Nanobody design against a nucleoside diphosphate kinase regulator

The site on this nucleoside diphosphate kinase regulator from Cystobacterineae poses a problem of mixed chemistry. Valines, prolines and aromatic rings lie among charged and polar groups, so a binder must cover nonpolar surface without burying charges that have no partner.

Target: MTTPNRILVTTENLERLSHLVEKLGNGRYADQVAQLEVELARAEVVPSSELPPDVVTMNSRVLFEVEGTGERRIVTLSWPNEANLDPSRVSVLAPVGIALLGLRPGDVFEYAVPGDHRRRLKVLQVIYQPESESRPTPPQAA

Starting nanobody: QVQLQESGGGLVQPGGSLRLSCAASGTILSNAAMGWYRQAPGKERELVASILGSSDKKYAESVEGRFTISRDNVKNTLYLQMNSLKPEDTAMYYCRDEDFSSWGQGTQVTVSS

Here is the predicted structure of the unmutated complex.
């Protein structure tokens, strides 16, 4: 499995991600924003109701494996202002976050980190995806 | 995300040495990508040294041969050994987890006679 040529992003998330890129593009996060822009440029945009349930999207819980060591980790892909809410959250501006966005189980992603180092991670499972959970039966009185 | 705390900065004379430490807590990758950065007054923050895991190391040209990055995976602690310090090394020094883009609060290094 390899990094896919296109990633799926919802219309709603693309609008918010584009706003984030514009807001932060001139600050200390400019290099992270530039990396995110590259990933968004290859996005295929879909309505939230049409997002396949196995696609990593904002606020997904994702199980991935570190290539080479076999270590498995669960993270929540988060908006930057929510990433400090608990230890399992990773910002979409972080290299891991940028790499996970729009992937599916079986996809391998490779990303660079400063110092000419490269990392390879494999998505094993999308444990939780808000878009698929947002289609439930309306709440009932308990 | 990873939480980072630097220590070991201070005032030192030219030619002196300091060892910076960065304690990491929270969830990090077992083969974490980590770095030391510095920001001098009026300058942009710059990468000084980086490490992947415990052995794959890179240095800025300005510090190569003088600084050594290392990591203790048992203690989850990143180190920067700084030797032959020069006034131009004066800066706030920050550690960073590169996979998650988490920063420490910084520790000041001042090289002055």
């Amino acid at each position: 499995m390899t990094t896919p040529n296109r990633i799926l992003v919802t219309t709603e998330n693309l609008e918010r991600l584009s706003h984030l890129v514009e807001k932060l593009g001139n600050g200390r996060y400019a290099d992270q924003v530039a990396q995110l822009e590259v990933e968004l440029a290859r996005a295929e945009v879909v309505p939230s109701s049409e997002l396949p349930p196995d696609v990593v999207t904002m606020n997904s819980r994702v199980l991935f494996e570190v290539e080479g060591t076999g270590e498995r980790r669960i993270v929540t892909l988060s908006w930057p202002n929510e990433a400090n809410l608990d230890p399992s959250r990773v910002s979409v501006l972080a290299p891991v976050g940028i790499a996970l966005l729009g992937l599916r189980p079986g996809d391998v992603f490779e990303y660079a980190v400063p110092g000419d180092h490269r990392r390879r991670l494999k998505v094993l499972q999308v444990i939780y995806q808000p878009e698929s959970e947002s289609r439930p039966t309306p709440p009932q009185a308990a | 995300q990873v939480q980072l705390q630097e220590s070991g900065g201070g005032l030192v004379q030219p030619g002196g040495s300091l060892r910076l430490s960065c304690a990491a807590s929270g969830t990090i990758l077992s083969n974490a990508a980590m770095g030391w950065y510095r920001q001098a007054p009026g300058k942009e923050r710059e990468l000084v040294a980086s490490i992947l895991g415990s052995s794959d190391k890179k240095y800025a040209e300005s510090v190569e041969g003088r600084f050594t990055i290392s990591r203790d995976n048992v203690k989850n602690t990143l180190y920067l050994q700084m030797n032959s310090l020069k006034p131009e090394d004066t800066a706030m020094y920050y550690c960073r987890d590169e996979d998650f883009s988490s920063w420490g609060q910084g520790t000041q290094v001042t090289v002055s006679s």

Numbering is sequential along each chain, not by an antibody scheme. All structures and outcomes here come from computational prediction, not measurement. Each candidate is compared with the working design, the best so far, which is initially the starting nanobody.

1. N31→W + D56→Y + D99→V. In the binder, the N31 backbone hydrogen-bonds to target R119, and D56 to target H117. Binder D99, in CDR3, forms a salt bridge with the target's R119 and hydrogen bonds with its Y111 and V96 backbone. The modelled interaction gets much weaker, with no reliable placement of the binder. Lost polar pairing and added bulk are both possible causes.

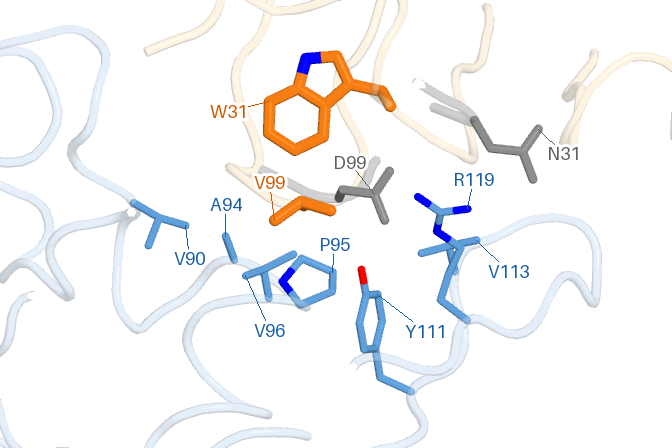
D99→V and N31→W overlaid on the earlier pose near target V96, Y111 and R119, with old side chains gray, new ones orange and target residues blue. The close-ups each come from a single predicted structure, whose polar contacts are dashed; the text goes by what most predictions agree on, which may be fewer bonds.

2. D99→I. This mutation alone replaces the binder aspartate that pairs with target Y111 and R119. The predicted loss is large, and the binder's position becomes uncertain. Isoleucine could still make the backbone bond, so the missing carboxylate is the likely problem.

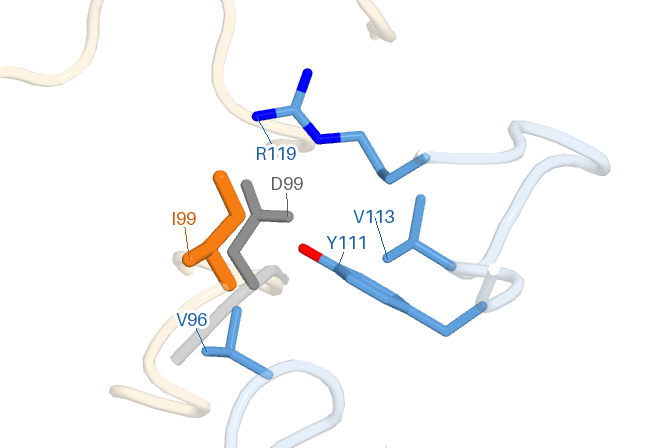
D99→I overlaid on the earlier pose beside target V96, Y111 and R119.

3. F100→Y. Binder F100, in CDR3, rests against target V90. The modelled interaction is essentially unchanged, and the working design keeps phenylalanine. Tyrosine reaches the target's F64, R73, V90 and V96, while binder I28 and S30 lose backbone hydrogen bonds. The extra hydroxyl seems to fit, but with no net benefit.

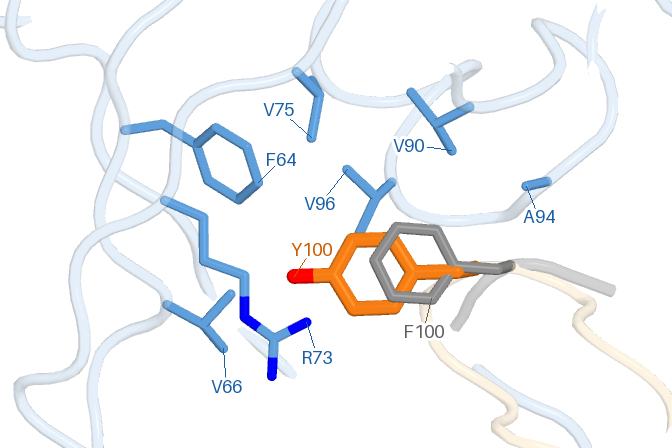
F100→Y among target F64, R73, V90 and V96.

4. R96→I + E98→K + D99→G. In the binder's CDR3, R96 grazes target Q32 and P114, E98 lies against target V113 and P114, and D99 pairs with target R119. By the model, this candidate is far less likely to bind, and no dependable pose emerges. Removing D99 could suffice, though charge reversal at 98 and glycine's flexibility may contribute.

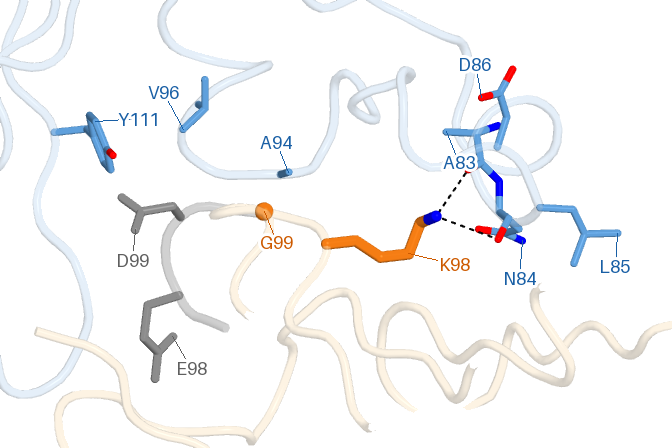
D99→G and E98→K, shown with target A94, V96 and Y111.

5. D99→V. The valine from candidate 1 now appears alone, replacing the binder's link to target Y111 and R119. The modelled interaction weakens sharply and the pose is unresolved. This mutation is therefore enough for a loss like candidate 1's, probably because valine offers neither target side chain a polar partner.

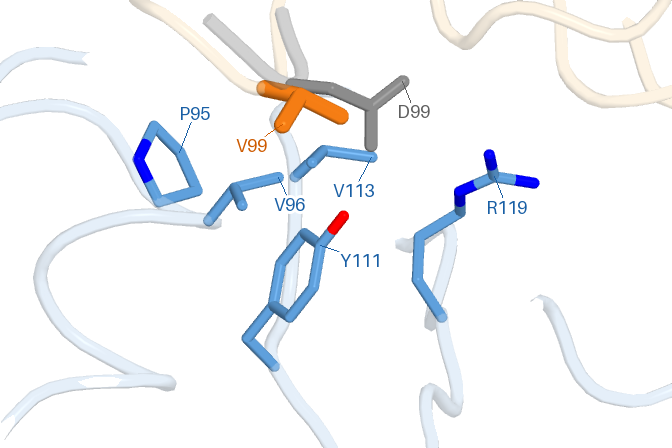
D99→V overlaid on the earlier pose near target Y111, V113 and R119.

6. I28→T + L29→I + S30→I. In the binder's CDR1, the I28 backbone bonds to target R73, L29 covers target F64 and V66, and S30 hydrogen-bonds to target E71. The result is a predicted loss. T28 only brushes E71 and R73, neither new isoleucine holds a contact, and binder N31 loses its bond to target R119. Adjacent beta-branched residues may reshape the loop, and I30 lacks serine's hydroxyl.

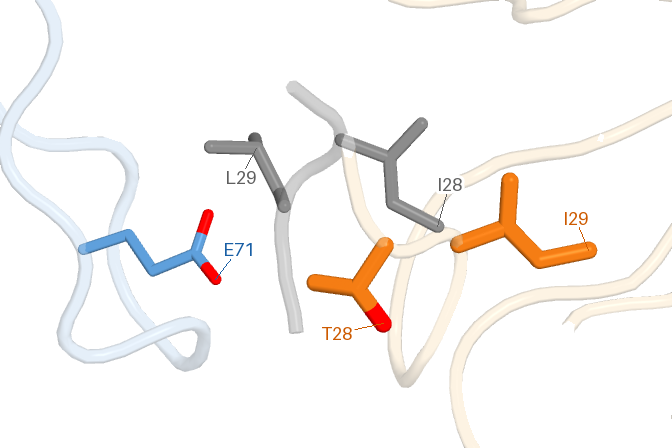
L29→I and I28→T near target E71, with the old binder overlaid on the new pose.

7. D99→K. A positive side chain replaces the binder's acid opposite target R119. Binding becomes much less likely in the model, which settles on no clear pose. Lysine probably turns attraction into repulsion, and polarity alone appears insufficient here.

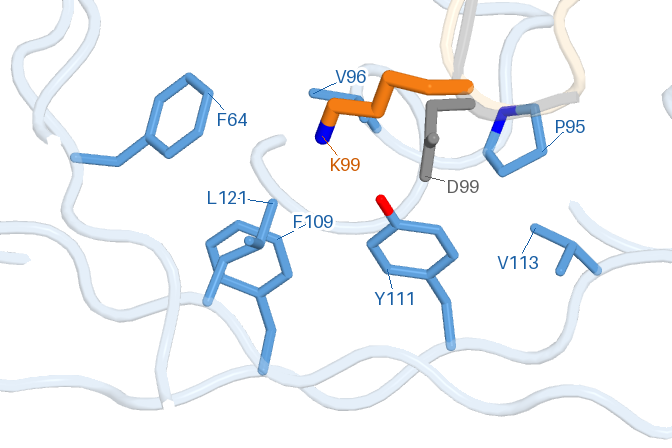
D99→K overlaid on the earlier pose near target V96, Y111 and V113.

8. S30→T + L52→Y + D56→E. Binder S30 bonds to target E71, while in CDR2 L52 leans on target H117 and R119, and D56 bonds to H117. The modelled interaction gets weaker. Y52 meets the target's V113 and H117 and bonds to its P114 backbone, and E56 retains the H117 bond. However, T30 leaves E71 and binder I28 loses its bond to target R73, suggesting that the new CDR2 contacts cannot offset a loosened CDR1.

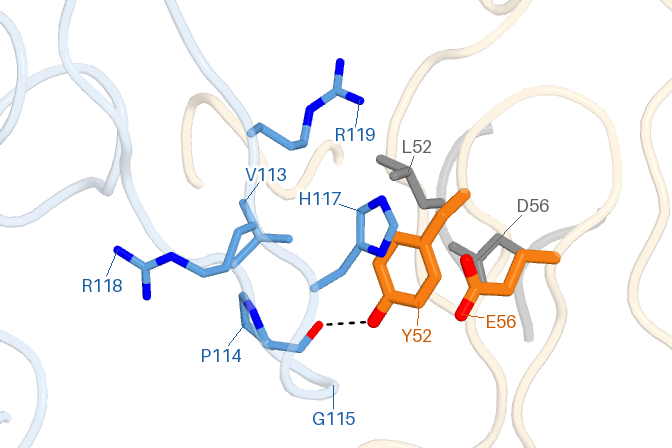
L52→Y and D56→E beside target V113, P114 and H117.

9. I28→N + N31→Y + K58→Q. Binder I28 and N31 make backbone bonds to target R73 and R119 respectively, and K58 skims target G115 and H117. This candidate is less likely to bind, by the model. Y31 keeps its backbone bond and adds contact with target T69 and E71, while Q58 stays peripheral. N28 loses R73 and binder S30 loses E71, so disrupted CDR1 hydrogen bonding is again a plausible cause.

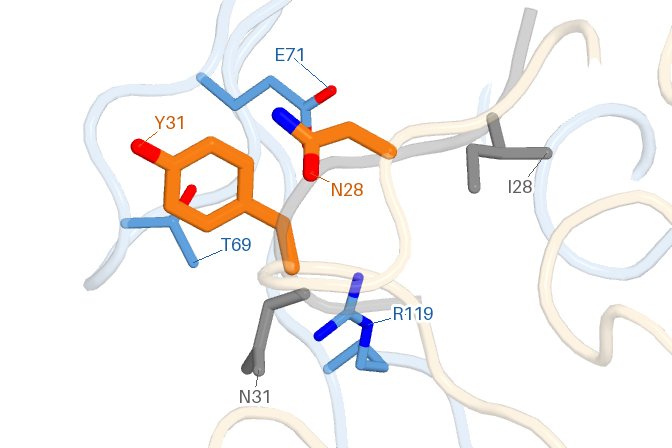
N31→Y and I28→N near target T69, E71 and R119.

10. A33→K + I51→V + L52→F. Binder A33 sits against target V113, I51 lightly contacts target H117, and L52 touches target H117 and R119. A predicted loss follows. K33 shifts to target P114, F52 lies on V113 and H117, V51 makes no lasting contact, and binder S50 loses its hydrogen bond to H117. The larger side chains may crowd this part of the site.

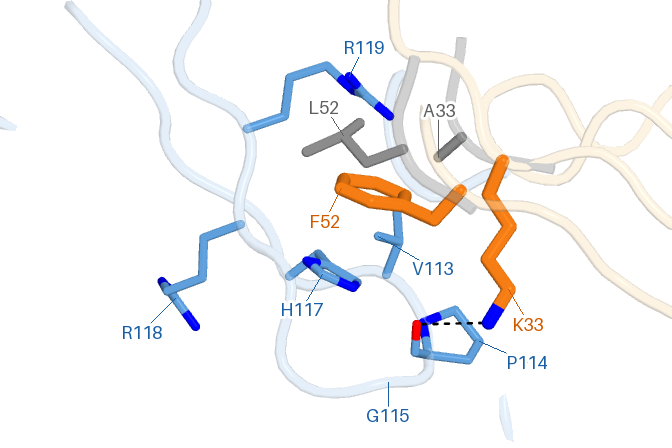
L52→F and A33→K around target V113, P114 and H117.

11. D56→Q + E98→M + S101→Y. Binder D56 bonds to target H117, E98 contacts target V113 and P114, and S101 bonds to target Q32 beside A94. The predicted loss is severe, with no trustworthy pose even though binder D99 remains. Tyrosine may be too large at 101, or the two removed acids may matter.

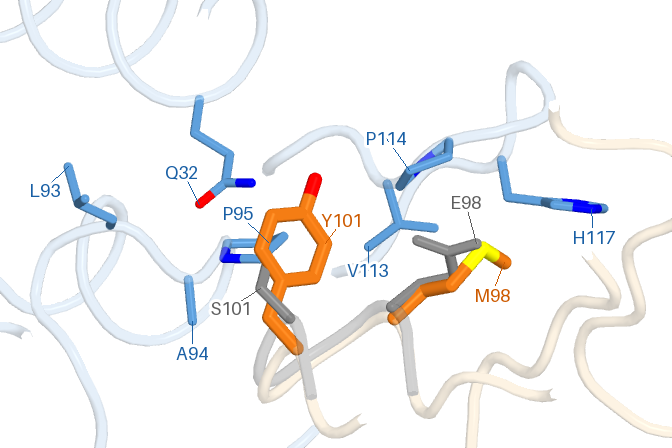
S101→Y and E98→M with target Q32, A94, V113 and P114.

12. N31→E. Binder N31 contacts target R119 through its backbone. The modelled interaction gets stronger, and this candidate becomes the working design. E31 preserves that bond and adds contact with target T69, although binder T27 no longer rests on target R73. The longer reach may help, as may negative charge near R119, but no new salt bridge appears.

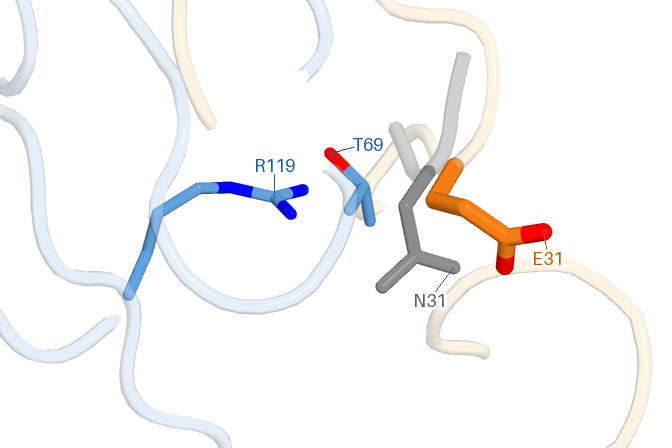
N31→E beside target T69 and R119.

13. E98→L + D99→Y + F100→I. In the working design, E98 touches target P114, D99 engages target Y111 and R119, and F100 covers target V90 and V96. The model makes binding far less likely and cannot place the binder with confidence. This fits the earlier losses on replacing D99, so it says little about the other two mutations.

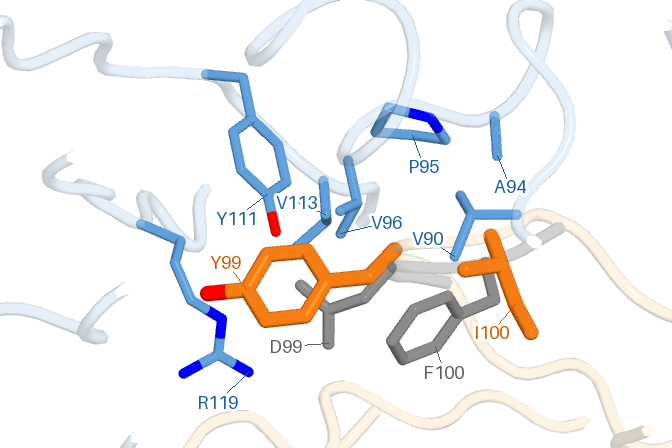
D99→Y and F100→I overlaid on the earlier pose near target V90, V96, Y111 and R119.

14. E31→N + S54→E + S101→G. Binder E31 contacts target T69 and R119, S54 in CDR2 has no regular partner, and S101 meets target Q32 and A94. The outcome is a predicted gain, making this the working design. The restored N31 keeps its R119 bond, E54 makes no persistent contact, and G101 only skims target A94 and P95. Binder Q1 gains a backbone bond with target A83, and binder T27 again rests on target R73. Glycine may let the binder settle differently, or E54 may act through longer-range electrostatics, but neither is tested alone.

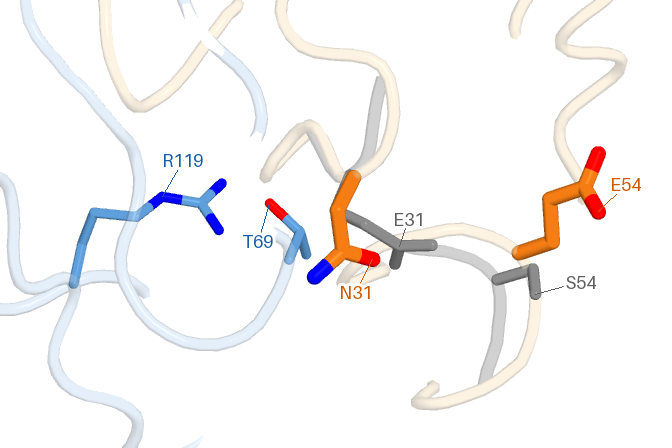
E31→N and S54→E, shown with target T69 and R119.

15. N31→F + D99→E + F100→Y. Binder N31 and D99 both engage target R119, and F100 lies on target V90 and V96. The modelled interaction becomes far weaker, leaving the pose undetermined. Tyrosine at 100 was neutral earlier, so suspicion falls on F31 or E99. Glutamate keeps the charge but may be too long to pair with target Y111 and R119 together.

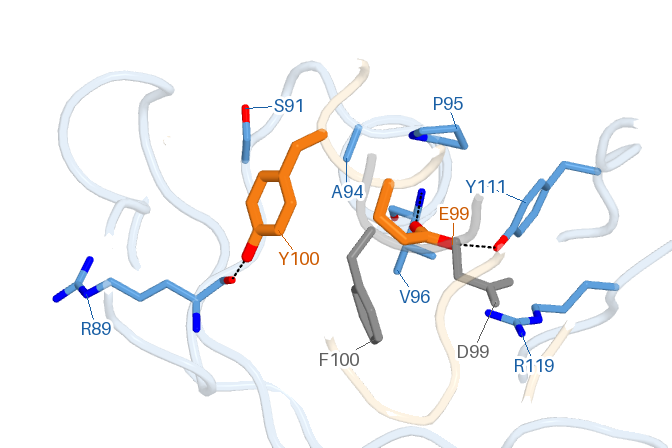
D99→E and F100→Y near target V96, Y111 and R119.

16. L29→I + A32→P + E98→D. Binder L29 touches target V66, A32 grazes target R119, and E98 contacts target P114. The model predicts a large loss. Yet I29 reaches target F64, V66, E71 and R73, D98 meets target V113 and P114, and P32 still grazes R119. Binder Q1, T27 and D99 lose some contact with target A83, R73 and Y111 respectively. Proline may strain CDR1, but the contacts do not explain so large a drop.

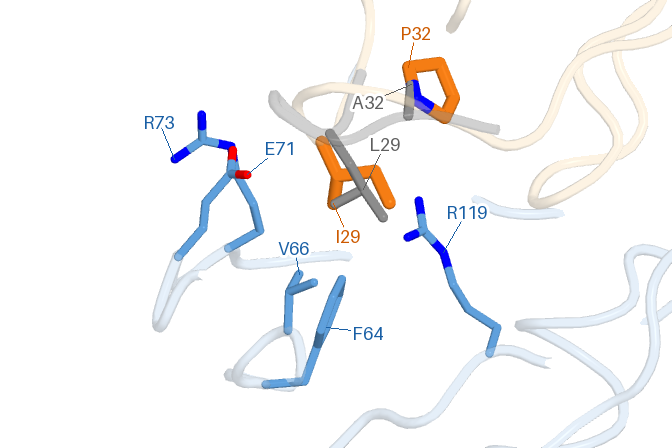
L29→I and A32→P near target F64, V66, E71, R73 and R119.

Candidate 14 is the best design overall. With position 31 back to asparagine, it differs from the start only by S54→E + S101→G, and its predicted interface is of moderate confidence.

Final nanobody: QVQLQESGGGLVQPGGSLRLSCAASGTILSNAAMGWYRQAPGKERELVASILGESDKKYAESVEGRFTISRDNVKNTLYLQMNSLKPEDTAMYYCRDEDFGSWGQGTQVTVSS

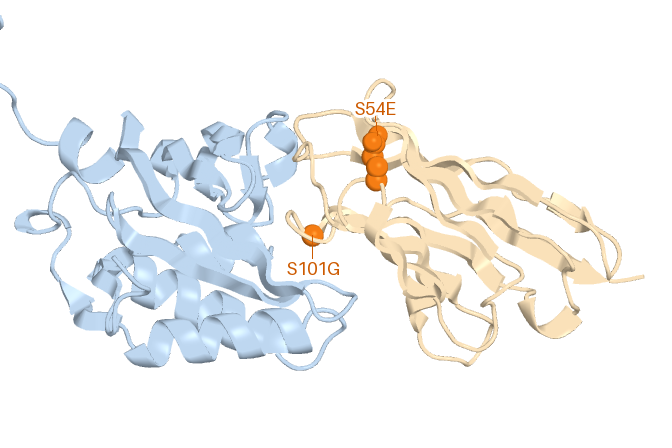
The final complex, with the target pale blue, the binder pale orange and side chains that differ from the start as orange spheres.

The predictions most clearly favor aspartate at binder position 99, pairing with target R119 and Y111 while its backbone bonds to target V96. Beside it, they accept phenylalanine or tyrosine at 100, over target V90 and V96. In CDR1 they favor keeping I28, L29 and S30, which supply a backbone bond to target R73, nonpolar cover for V66 and a hydroxyl for E71. Position 31 bonds to target R119 through its backbone and accommodates asparagine or glutamate.

Evidence elsewhere comes from combined mutations. The best design keeps a small A33 against target V113, L52 and D56 at target H117, E98 against target P114, and Q1 along target A83, N84, D86 and R89. It pairs glycine at 101 with an acid at 54. The predictions argue against nonpolar or positive residues at 99 and, less firmly, against added bulk at 33, 52 or 101 and combinations that disturb CDR1's hydrogen bonds.